# Mutating an antibody Fv against a nematode CARD protein

The target is a CARD domain-containing protein from the nematode *Plectus sambesii*, and the sequence used may be just one domain of it. The site is a mostly helical surface, with a strip of acidic residues, a few basic ones and a hydrophobic patch to one side. Every structure and every effect on binding described here was computed, and none was measured.

Target sequence: MDELKQKAIKRHYANLVDCMNSLRVMDRLGHLLSLEEMDLIRKLQFTHQERTRELIAILLRKNEELRPFDCFIEALEDTDENHKTIAEAILKTYVCHLLVSSKCCKTFLTTAENMTMVLLSLRGAQERRFQMLEKLNTICKSLNSH

Starting Fv: VH: QVQLVQSGAEVKKPGASVKVSCKASGYSITDYSLSWVRQAPGQGLEWMGVIKRDGRTKYAQKLQGRVTMTTDTSTSTAYMELRSLRSDDTAVYYCARSFGRALDVWGQGTTVTVSS VL: DIQMTQSPSSLSASVGDRVTITCRASEDVTIRLSWYQQKPGKAPKLLIYAVAILHTGVPSRFSGSGSGTDFTLTISSLQPEDFATYYCQQRRLGYTFGQGTKLEIK

Here is the predicted structure of the unmutated complex.
């Protein structure tokens, strides 16, 4: 899998380990996964977290030609509304990485802090969001001056 | 390797029906959703509907009641039937595979002409 | 249905030019936006999905940007093979296409 796609998934690793139903998501990956890989995930002695970690490890090792990132995003979206929310966050993280990588120095910077700000929904966090936007504007201006 | 090959051109009279086939090769048709898109002469693209991997369908509101989308997994072929044809149904009809958030593989198109 | 409006409807440009095509949604489509290229007598081809993700085999001179309701497709240095009609599509609700932007040789 492409490095920026891996980075996007790893950004959400804790949420995936805590919240993803790995067996339901895997059931929607039959065109990507071998029967041997699926049998590995189904081992009765695995915890929920161990299954999730193993599934993610398998996906990260898949050949980019198989489009494992797109398969994973679609599998999450098809599982239920909670998984669709996680899929959206992962996809937005990757898109934000692409916008920065295109050398659009005056465009949005994507960092852990940006994605945290987007996901928090910000009840009492508006001050943190404002401070983060100011920091990002400063970083963007610094990159552009070089 | 991934290909969608459609049936040949058709000429129909108003009130008839047309059934366009779309054969998938290089992948299993049950692994992806399939959309149908049409384009009237000199016009833009119009989404007609989708058949999902599980066989559920969703059609464009203006085509509800006139269109049926099906798949035959044994032949890896999708079908779109449009009934009660009118002259404004004259178009090129495309099948397109849905993958991720896009239509990534398109058939060559099938011209349907409706004339009296 | 979500209406998709492209600007301009047509555009004349020379090889080597930088071209920007815009797409506006009548309501928020998040990042569920794709771009297609169509040449006369041919099926559309996917260029970009999820706003900015280049489809496999698409040249790096193509780029996408935007979010929510306002999106752009940019061709950084126009090539002879880039003269075509370009469509945006939202895939949040009803899968509507923009009306198209025809890019012609000046």
């Amino acid at each position: 899998m492409d490095e920026l796609k891996q980075k996007a998934i790893k950004r959400h690793y804790a949420n995936l380990v805590d919240c993803m139903n790995s067996l339901r998501v895997m059931d929607r990956l039959g065109h990507l996964l071998s029967l041997e890989e699926m049998d590995l995930i189904r081992k009765l002695q695995f915890t929920h977290q161990e299954r999730t970690r193993e599934l993610i490890a398998i996906l990260l090792r898949k050949n980019e030609e198989l489009r494992p990132f797109d398969c994973f995003i679609e599998a999450l979206e098809d599982t239920d509304e909670n998984h669709k929310t996680i899929a959206e966050a992962i996809l937005k993280t990757y898109v934000c990485h692409l916008l920065v990588s295109s050398k659009c120095c005056k465009t949005f910077l994507t960092t852990a802090e940006n994605m945290t700000m987007v996901l928090l929904s910000l009840r009492g966090a508006q001050e943190r969001r404002f401070q983060m936007l100011e920091k990002l504007n400063t970083i963007c201006k610094s990159l552009n001056s070089h | 390797q991934v290909q969608l090959v459609q049936s040949g051109a058709e000429v129909k009279k108003p009130g008839a029906s047309v059934k366009v086939s779309c054969k998938a090769s290089g992948y299993s048709i049950t692994d992806y959703s399939l959309s149908w898109v049409r384009q009237a002469p000199g016009q833009g693209l119009e989404w007609m509907g989708v058949i999902k991997r599980d066989g559920r369908t969703k059609y464009a509101q203006k085509l509800q009641g006139r269109v049926t989308m099906t798949t035959d997994t044994s032949t890896s072929t999708a079908y779109m039937e449009l009934r009660s044809l009118r002259s404004d149904d004259t178009a090129v009809y495309y099948c397109a595979r849905s993958f991720g958030r896009a239509l990534d593989v398109w058939g060559q198109g099938t011209t349907v002409t409706v004339s009296s | 249905d979500i209406q998709m409006t492209q600007s301009p409807s047509s555009l004349s440009a020379s090889v080597g030019d930088r071209v920007t095509i815009t797409c506006r949604a009548s309501e928020d489509v998040t990042i569920r936006l794709s771009w297609y290229q169509q040449k006369p007598g041919k099926a559309p081809k996917l260029l970009i999905y999820a706003v900015a993700i280049l489809h496999t085999g698409v040249p790096s001179r193509f780029s996408g940007s935007g979010s929510g309701t306002d999106f752009t497709l940019t061709i950084s240095s126009l090539q002879p093979e880039d003269f075509a009609t370009y469509y945006c599509q939202q895939r949040r609700l009803g899968y509507t296409f923009g009306q198209g932007t025809k890019l012609e040789i000046k």

Residues are numbered sequentially along each chain, not by an antibody scheme. Binder residues are marked VH or VL.

In the starting model, VH Phe99 in CDR-H3 lay against target Arg67, Asp70 and Cys71, and VH Asp104 paired with that same arginine. VH Arg101 and VL Arg32 formed salt bridges with target Glu77 and Glu88, while VL Ile31, Ala50 and Ile53 covered the helix running from target Leu91 to Leu98. Each variant was made from, and compared with, the best design so far, called the template.

## 1. VH Phe99Leu

VH Phe99Leu was predicted to be damaging. The phenyl ring had rested on target Arg67, Asp70 and Cys71, and with leucine the Fv could no longer be placed reliably on the target. Leucine is hydrophobic too, but smaller and branched, so a broad, flat face may have mattered here.

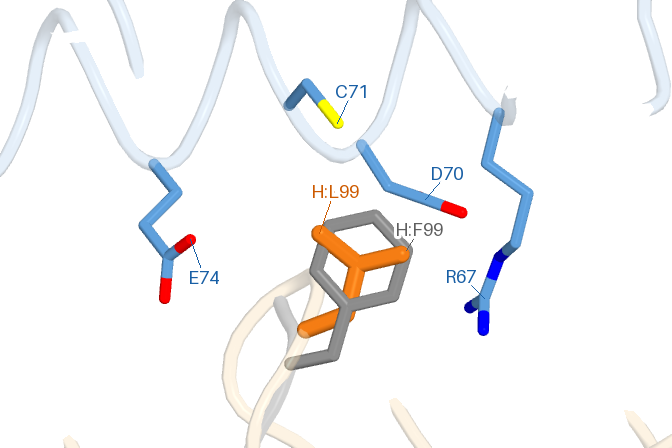
VH Phe99Leu beside target Arg67, Asp70, Cys71 and Glu74, with the old side chain in gray, the new one in orange and the target's residues in blue. The close-ups each come from a single predicted structure, whose polar contacts are dashed; the text counts only contacts that most of the models share.

## 2. VH Asp31Val and Phe99Leu

Combining VH Asp31Val with VH Phe99Leu had a negative predicted effect. In the template, VH Asp31 in CDR-H1 leaned on target His31, but this variant gave no dependable binding mode in which to inspect the valine. The leucine had done the same alone, so all one can say is that the valine did not rescue it.

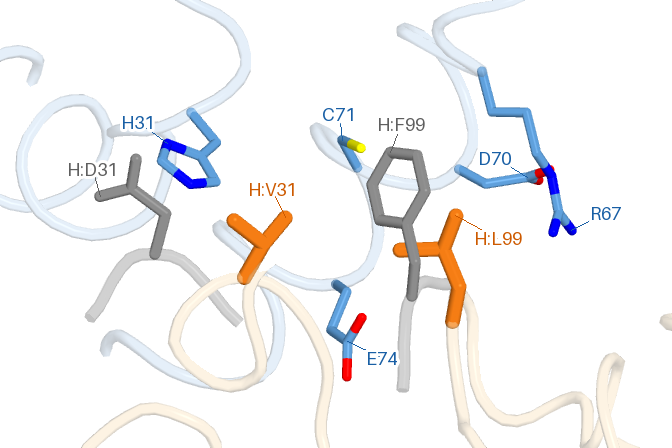
VH Asp31Val and Phe99Leu with target His31, Arg67, Asp70, Cys71 and Glu74.

## 3. VH Phe99Trp

The predicted effect of VH Phe99Trp was negative. The packing against target Arg67, Asp70 and Cys71 gave way to an uncertain placement of the whole Fv. Aromatic character was evidently not enough, and the larger indole may not have fitted the space that held a phenyl ring.

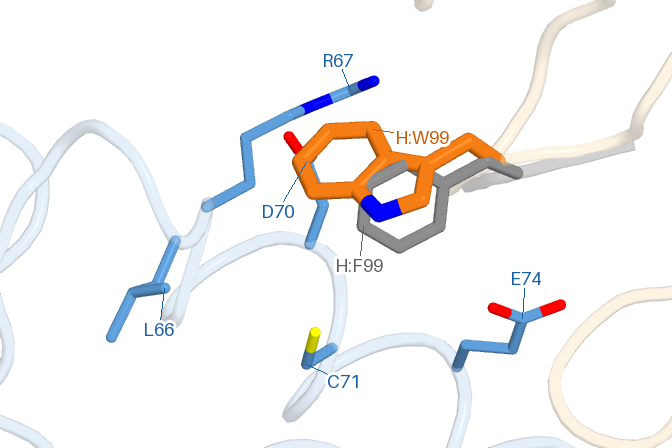
VH Phe99Trp, superimposed on the template's pose, with target Leu66, Arg67, Asp70, Cys71 and Glu74.

## 4. VH Tyr32Ala

Trimming CDR-H1 with VH Tyr32Ala was predicted to be damaging. The tyrosine had packed against His31 in a target loop, whereas alanine made no persistent contact. A methyl group presumably could not span the gap to the histidine.

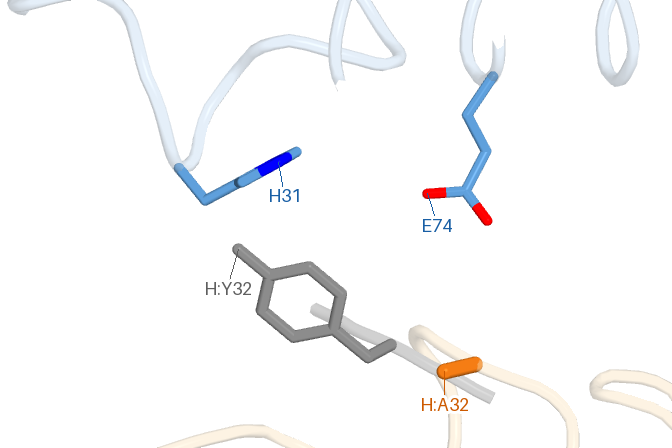
VH Tyr32Ala near target His31 and Glu74.

## 5. VH Ser33Lys

VH Ser33Lys was predicted to be advantageous, and the variant became the template. The serine in CDR-H1 had made no lasting contact, but lysine formed salt bridges with target Glu74 and Asp78. These acids lie one helical turn apart on the same face, well arranged to share a long, positively charged side chain. That pairing is the likely source of the gain.

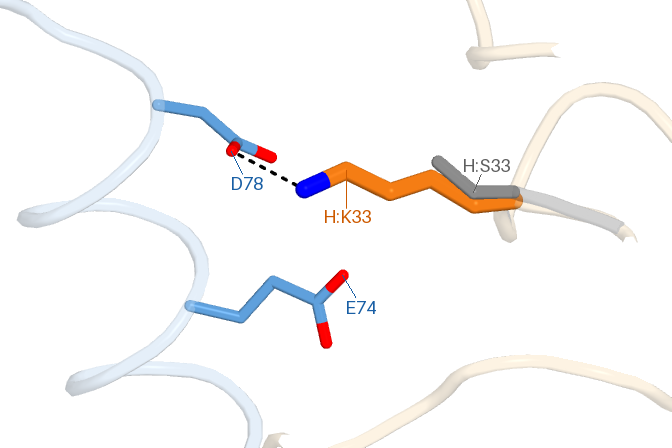
VH Ser33Lys with target Glu74 and Asp78, the previous binder superimposed on the new pose.

## 6. VH Phe99Gln

For VH Phe99Gln, the predicted effect was strongly negative, and no reliable complex emerged. Although target Arg67 and Asp70 are charged, the ring had probably used their aliphatic portions, along with Cys71, as a packing surface. A flexible polar amide would cover such a surface poorly.

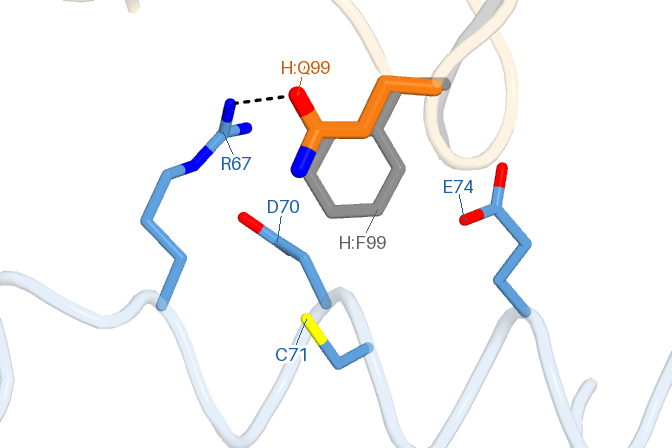
VH Phe99Gln beside target Arg67, Asp70, Cys71 and Glu74.

## 7. VH Arg53Pro

In CDR-H2, VH Arg53Pro was predicted to be damaging. The arginine, which had paired with target Asp78 in the starting model, packed against target Arg28 in this template and hydrogen-bonded to its backbone. Proline kept neither contact. It lacks both the reach and a hydrogen-bond donor, and it may also have constrained the loop.

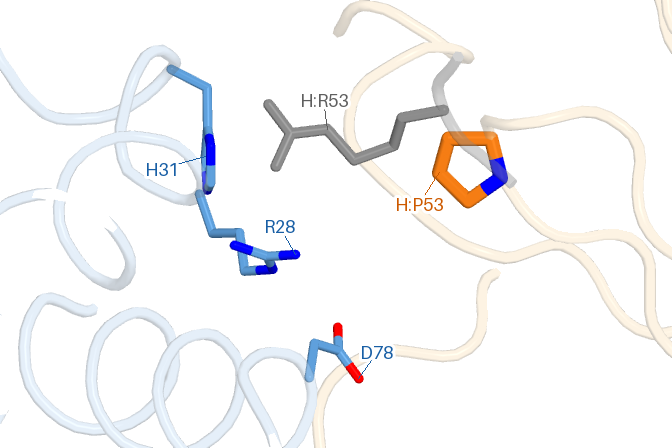
VH Arg53Pro near target Arg28, His31 and Asp78.

## 8. VL Ile53Ala

VL Ile53Ala, in CDR-L2, had a negative predicted effect. Isoleucine had sat on target Tyr94 and Val95, while alanine only grazed Tyr94 and Leu98. The shorter side chain probably left this hydrophobic patch less well buried.

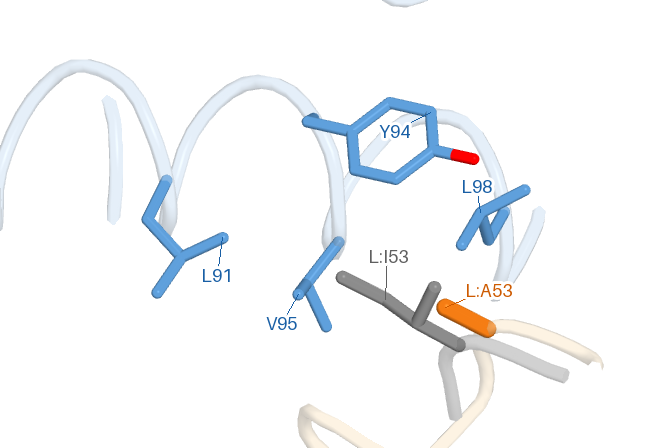
VL Ile53Ala facing target Leu91, Tyr94, Val95 and Leu98.

## 9. VL Ile53Gly

VL Ile53Gly was predicted to be severely damaging. In place of the packing on target Tyr94 and Val95, only a glancing contact with Leu98 remained. The losses also spread: VL Tyr49 gave up its hydrogen bond and packing with target Asp70, and VH Arg101 its salt bridge with target Glu88. The trend from isoleucine through alanine to glycine suggests that bulk here helped seat the Fv, though a floppier loop may have contributed.

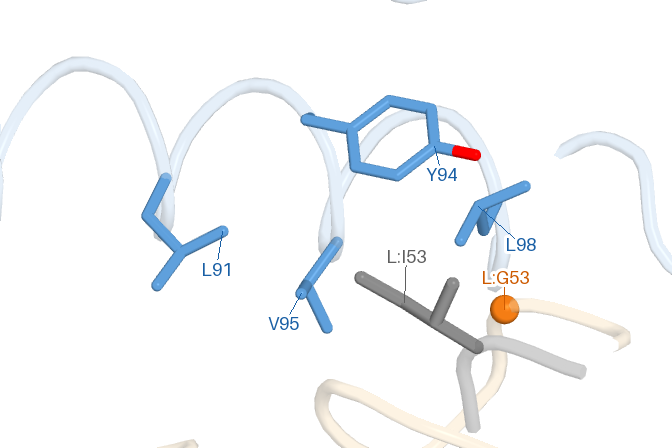
VL Ile53Gly facing target Leu91, Tyr94, Val95 and Leu98.

## 10. VH Gly100Val and VL Thr30Ser

Together, VH Gly100Val and VL Thr30Ser had a positive predicted effect, and both were carried forward. Valine kept the glycine's backbone hydrogen bond to target Glu74 and added packing against Asp70, while the neighbouring VH Phe99 extended its contact to Glu74. In CDR-L1, serine preserved the threonine's hydrogen bond to target Glu88. Closer packing of CDR-H3 is a plausible explanation, but neither mutation was tested alone.

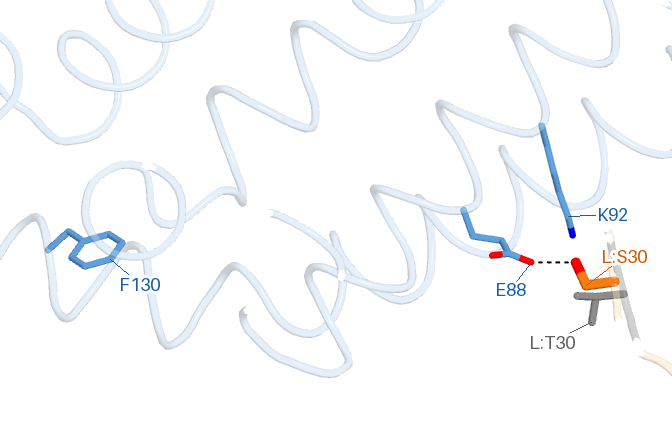
VL Thr30Ser with target Glu88, Lys92 and Phe130.

## 11. VH Arg53Tyr, VH Arg97Ser and VL Arg32Ser

The combination of VH Arg53Tyr, VH Arg97Ser and VL Arg32Ser was predicted to be damaging. None of the new residues held a consistent contact. VH Arg97 had been near target Arg67, and VL Arg32 near target Lys84, so some repulsion may have been relieved. However, VL Arg32 had also paired with target Glu88, and VH Arg53 had reached both the Arg28 backbone and Asp78 of the target. VH Asp31 and Tyr32 lost hold of target His31 as well. These losses probably outweighed any relief, although the blame cannot be assigned to one mutation.

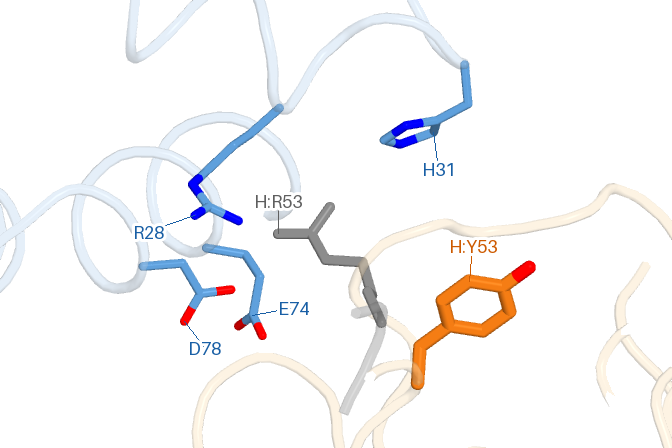
VH Arg53Tyr near target Arg28, His31, Glu74 and Asp78.

## 12. VH Val100Ala

On its own, VH Val100Ala was predicted to be advantageous, giving a new template. Like valine, alanine packed on target Asp70 and hydrogen-bonded to Glu74 through its backbone, so the contacts do not explain the gain. A methyl group may have been sufficient, and easier to accommodate against the helix.

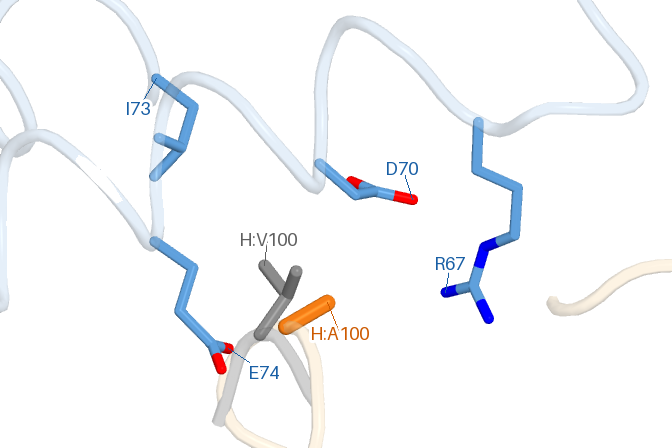
VH Val100Ala beside target Arg67, Asp70, Ile73 and Glu74.

## 13. VH Thr30Gly and VL Leu33Val

The pair VH Thr30Gly and VL Leu33Val was predicted to be tolerated, with essentially no change, and the template was kept. These positions, in CDR-H1 and CDR-L1, did not engage the target consistently before or after mutation, which fits the neutral result.

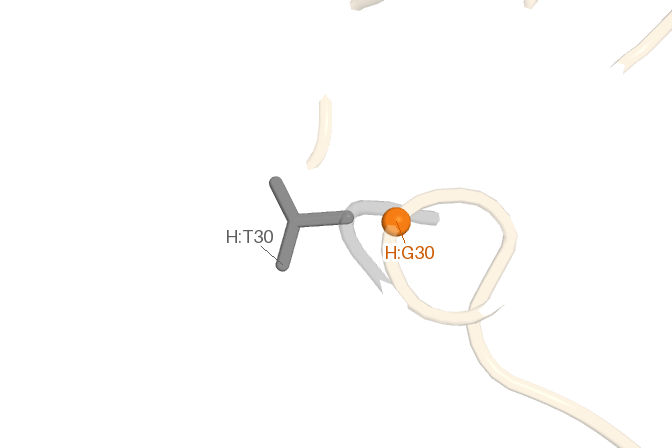
VH Thr30Gly, with no target residue close enough to be drawn.

## 14. VH Arg53Ser, VH Phe99Asp and VL His55Glu

Introducing VH Arg53Ser, VH Phe99Asp and VL His55Glu had a strongly negative predicted effect, and the position of the Fv became uncertain. In the template, VH Arg53 had bonded to the backbone of target Arg28, VL His55 had just brushed target Arg67, and VH Phe99 had covered target Arg67, Asp70, Cys71 and Glu74. Aspartate would replace that ring with a negative charge next to target acids. It is the leading suspect, given the other results at this position, but it was not isolated.

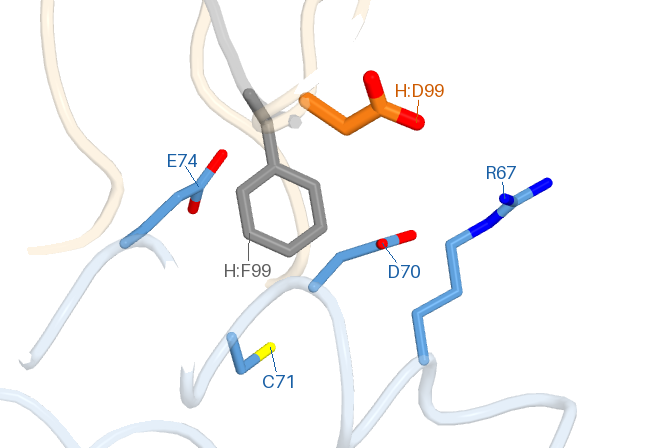
VH Phe99Asp beside target Arg67, Asp70, Cys71 and Glu74.

## 15. VH Ala100Val, VH Asp104Asn and VL Arg91Gly

The variant carrying VH Ala100Val, VH Asp104Asn and VL Arg91Gly was predicted to be advantageous, and it replaced the template. Valine made the same contacts as alanine with target Asp70 and Glu74. VH Asn104 traded the aspartate's salt bridge with target Arg67 for a marginal contact, and VL position 91 in CDR-L3 had no stable contact in either form.

Around them, target Arg67 gained a hydrogen bond from VL Tyr49 and was no longer close to the like-charged VH Arg97. VH Arg101, meanwhile, lost target Glu88 and Leu91 and approached Lys84. The new surroundings of Arg67 may have helped, but such mixed changes do not clearly explain the result. Nor can valine take the credit, since alanine had been preferred when they were compared directly.

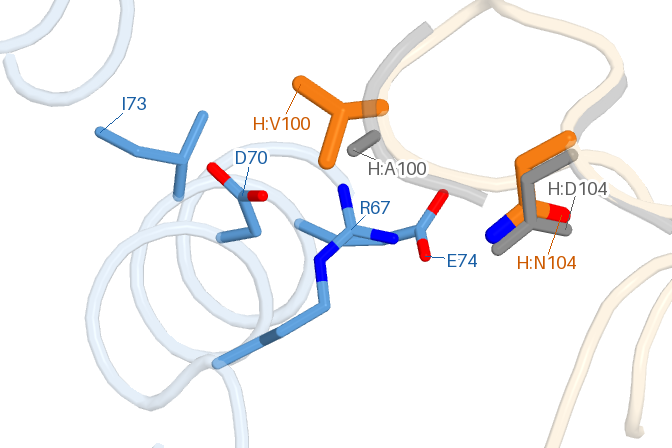
VH Ala100Val and Asp104Asn with target Arg67, Asp70, Ile73 and Glu74.

## 16. VL Tyr49Phe

At a framework position next to CDR-L2, VL Tyr49Phe was predicted to be damaging. Phenylalanine still packed against target Asp70, but the hydrogen bonds to Arg67 and Asp70 were gone. Because the residues differ only by a hydroxyl, those bonds very likely accounted for the tyrosine's advantage.

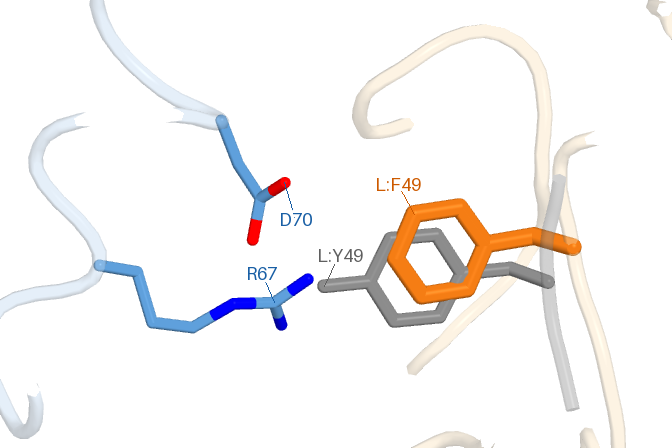
VL Tyr49Phe with target Arg67 and Asp70.

## The final design and what the target favors

The best design was variant 15, which differed from the start by VH Ser33Lys, Gly100Val and Asp104Asn, and VL Thr30Ser and Arg91Gly. Its predicted binding was far better than that of the starting Fv, and its interface was modelled with confidence.

Final Fv: VH: QVQLVQSGAEVKKPGASVKVSCKASGYSITDYKLSWVRQAPGQGLEWMGVIKRDGRTKYAQKLQGRVTMTTDTSTSTAYMELRSLRSDDTAVYYCARSFVRALNVWGQGTTVTVSS VL: DIQMTQSPSSLSASVGDRVTITCRASEDVSIRLSWYQQKPGKAPKLLIYAVAILHTGVPSRFSGSGSGTDFTLTISSLQPEDFATYYCQQGRLGYTFGQGTKLEIK

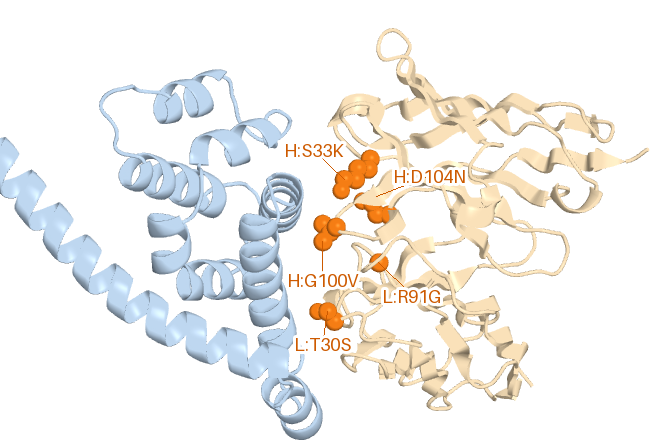
The final complex, with the target in pale blue, the binder in pale orange and the side chains that differ from the start as orange spheres.

The predictions favor phenylalanine at VH 99, covering the target from Arg67 to Glu74, and a bulky aliphatic residue such as isoleucine at VL 53, over target Tyr94 and Val95. They favor tyrosine at VL 49, with its hydroxyl bonding to target Arg67 and Asp70, and at VH 32, against target His31. VH 100 appears to suit alanine or valine, with the backbone bonded to target Glu74.

Along the acidic strip, the models favor long basic side chains, most clearly VH Lys33 between target Glu74 and Asp78. VH Arg53 reached the backbone of target Arg28, while VH Arg101 and VL Arg32 paired with target Glu77, the latter also with Glu88, although these last two arginines were never tested singly. The salt bridge from VH Asp104 seemed dispensable, at least alongside its accompanying mutations.

On these predictions, the changes to avoid are replacing VH Phe99, shortening VL Ile53 or VH Tyr32, removing the hydroxyl of VL Tyr49, and stripping out the arginines that reach the target's acids and backbone.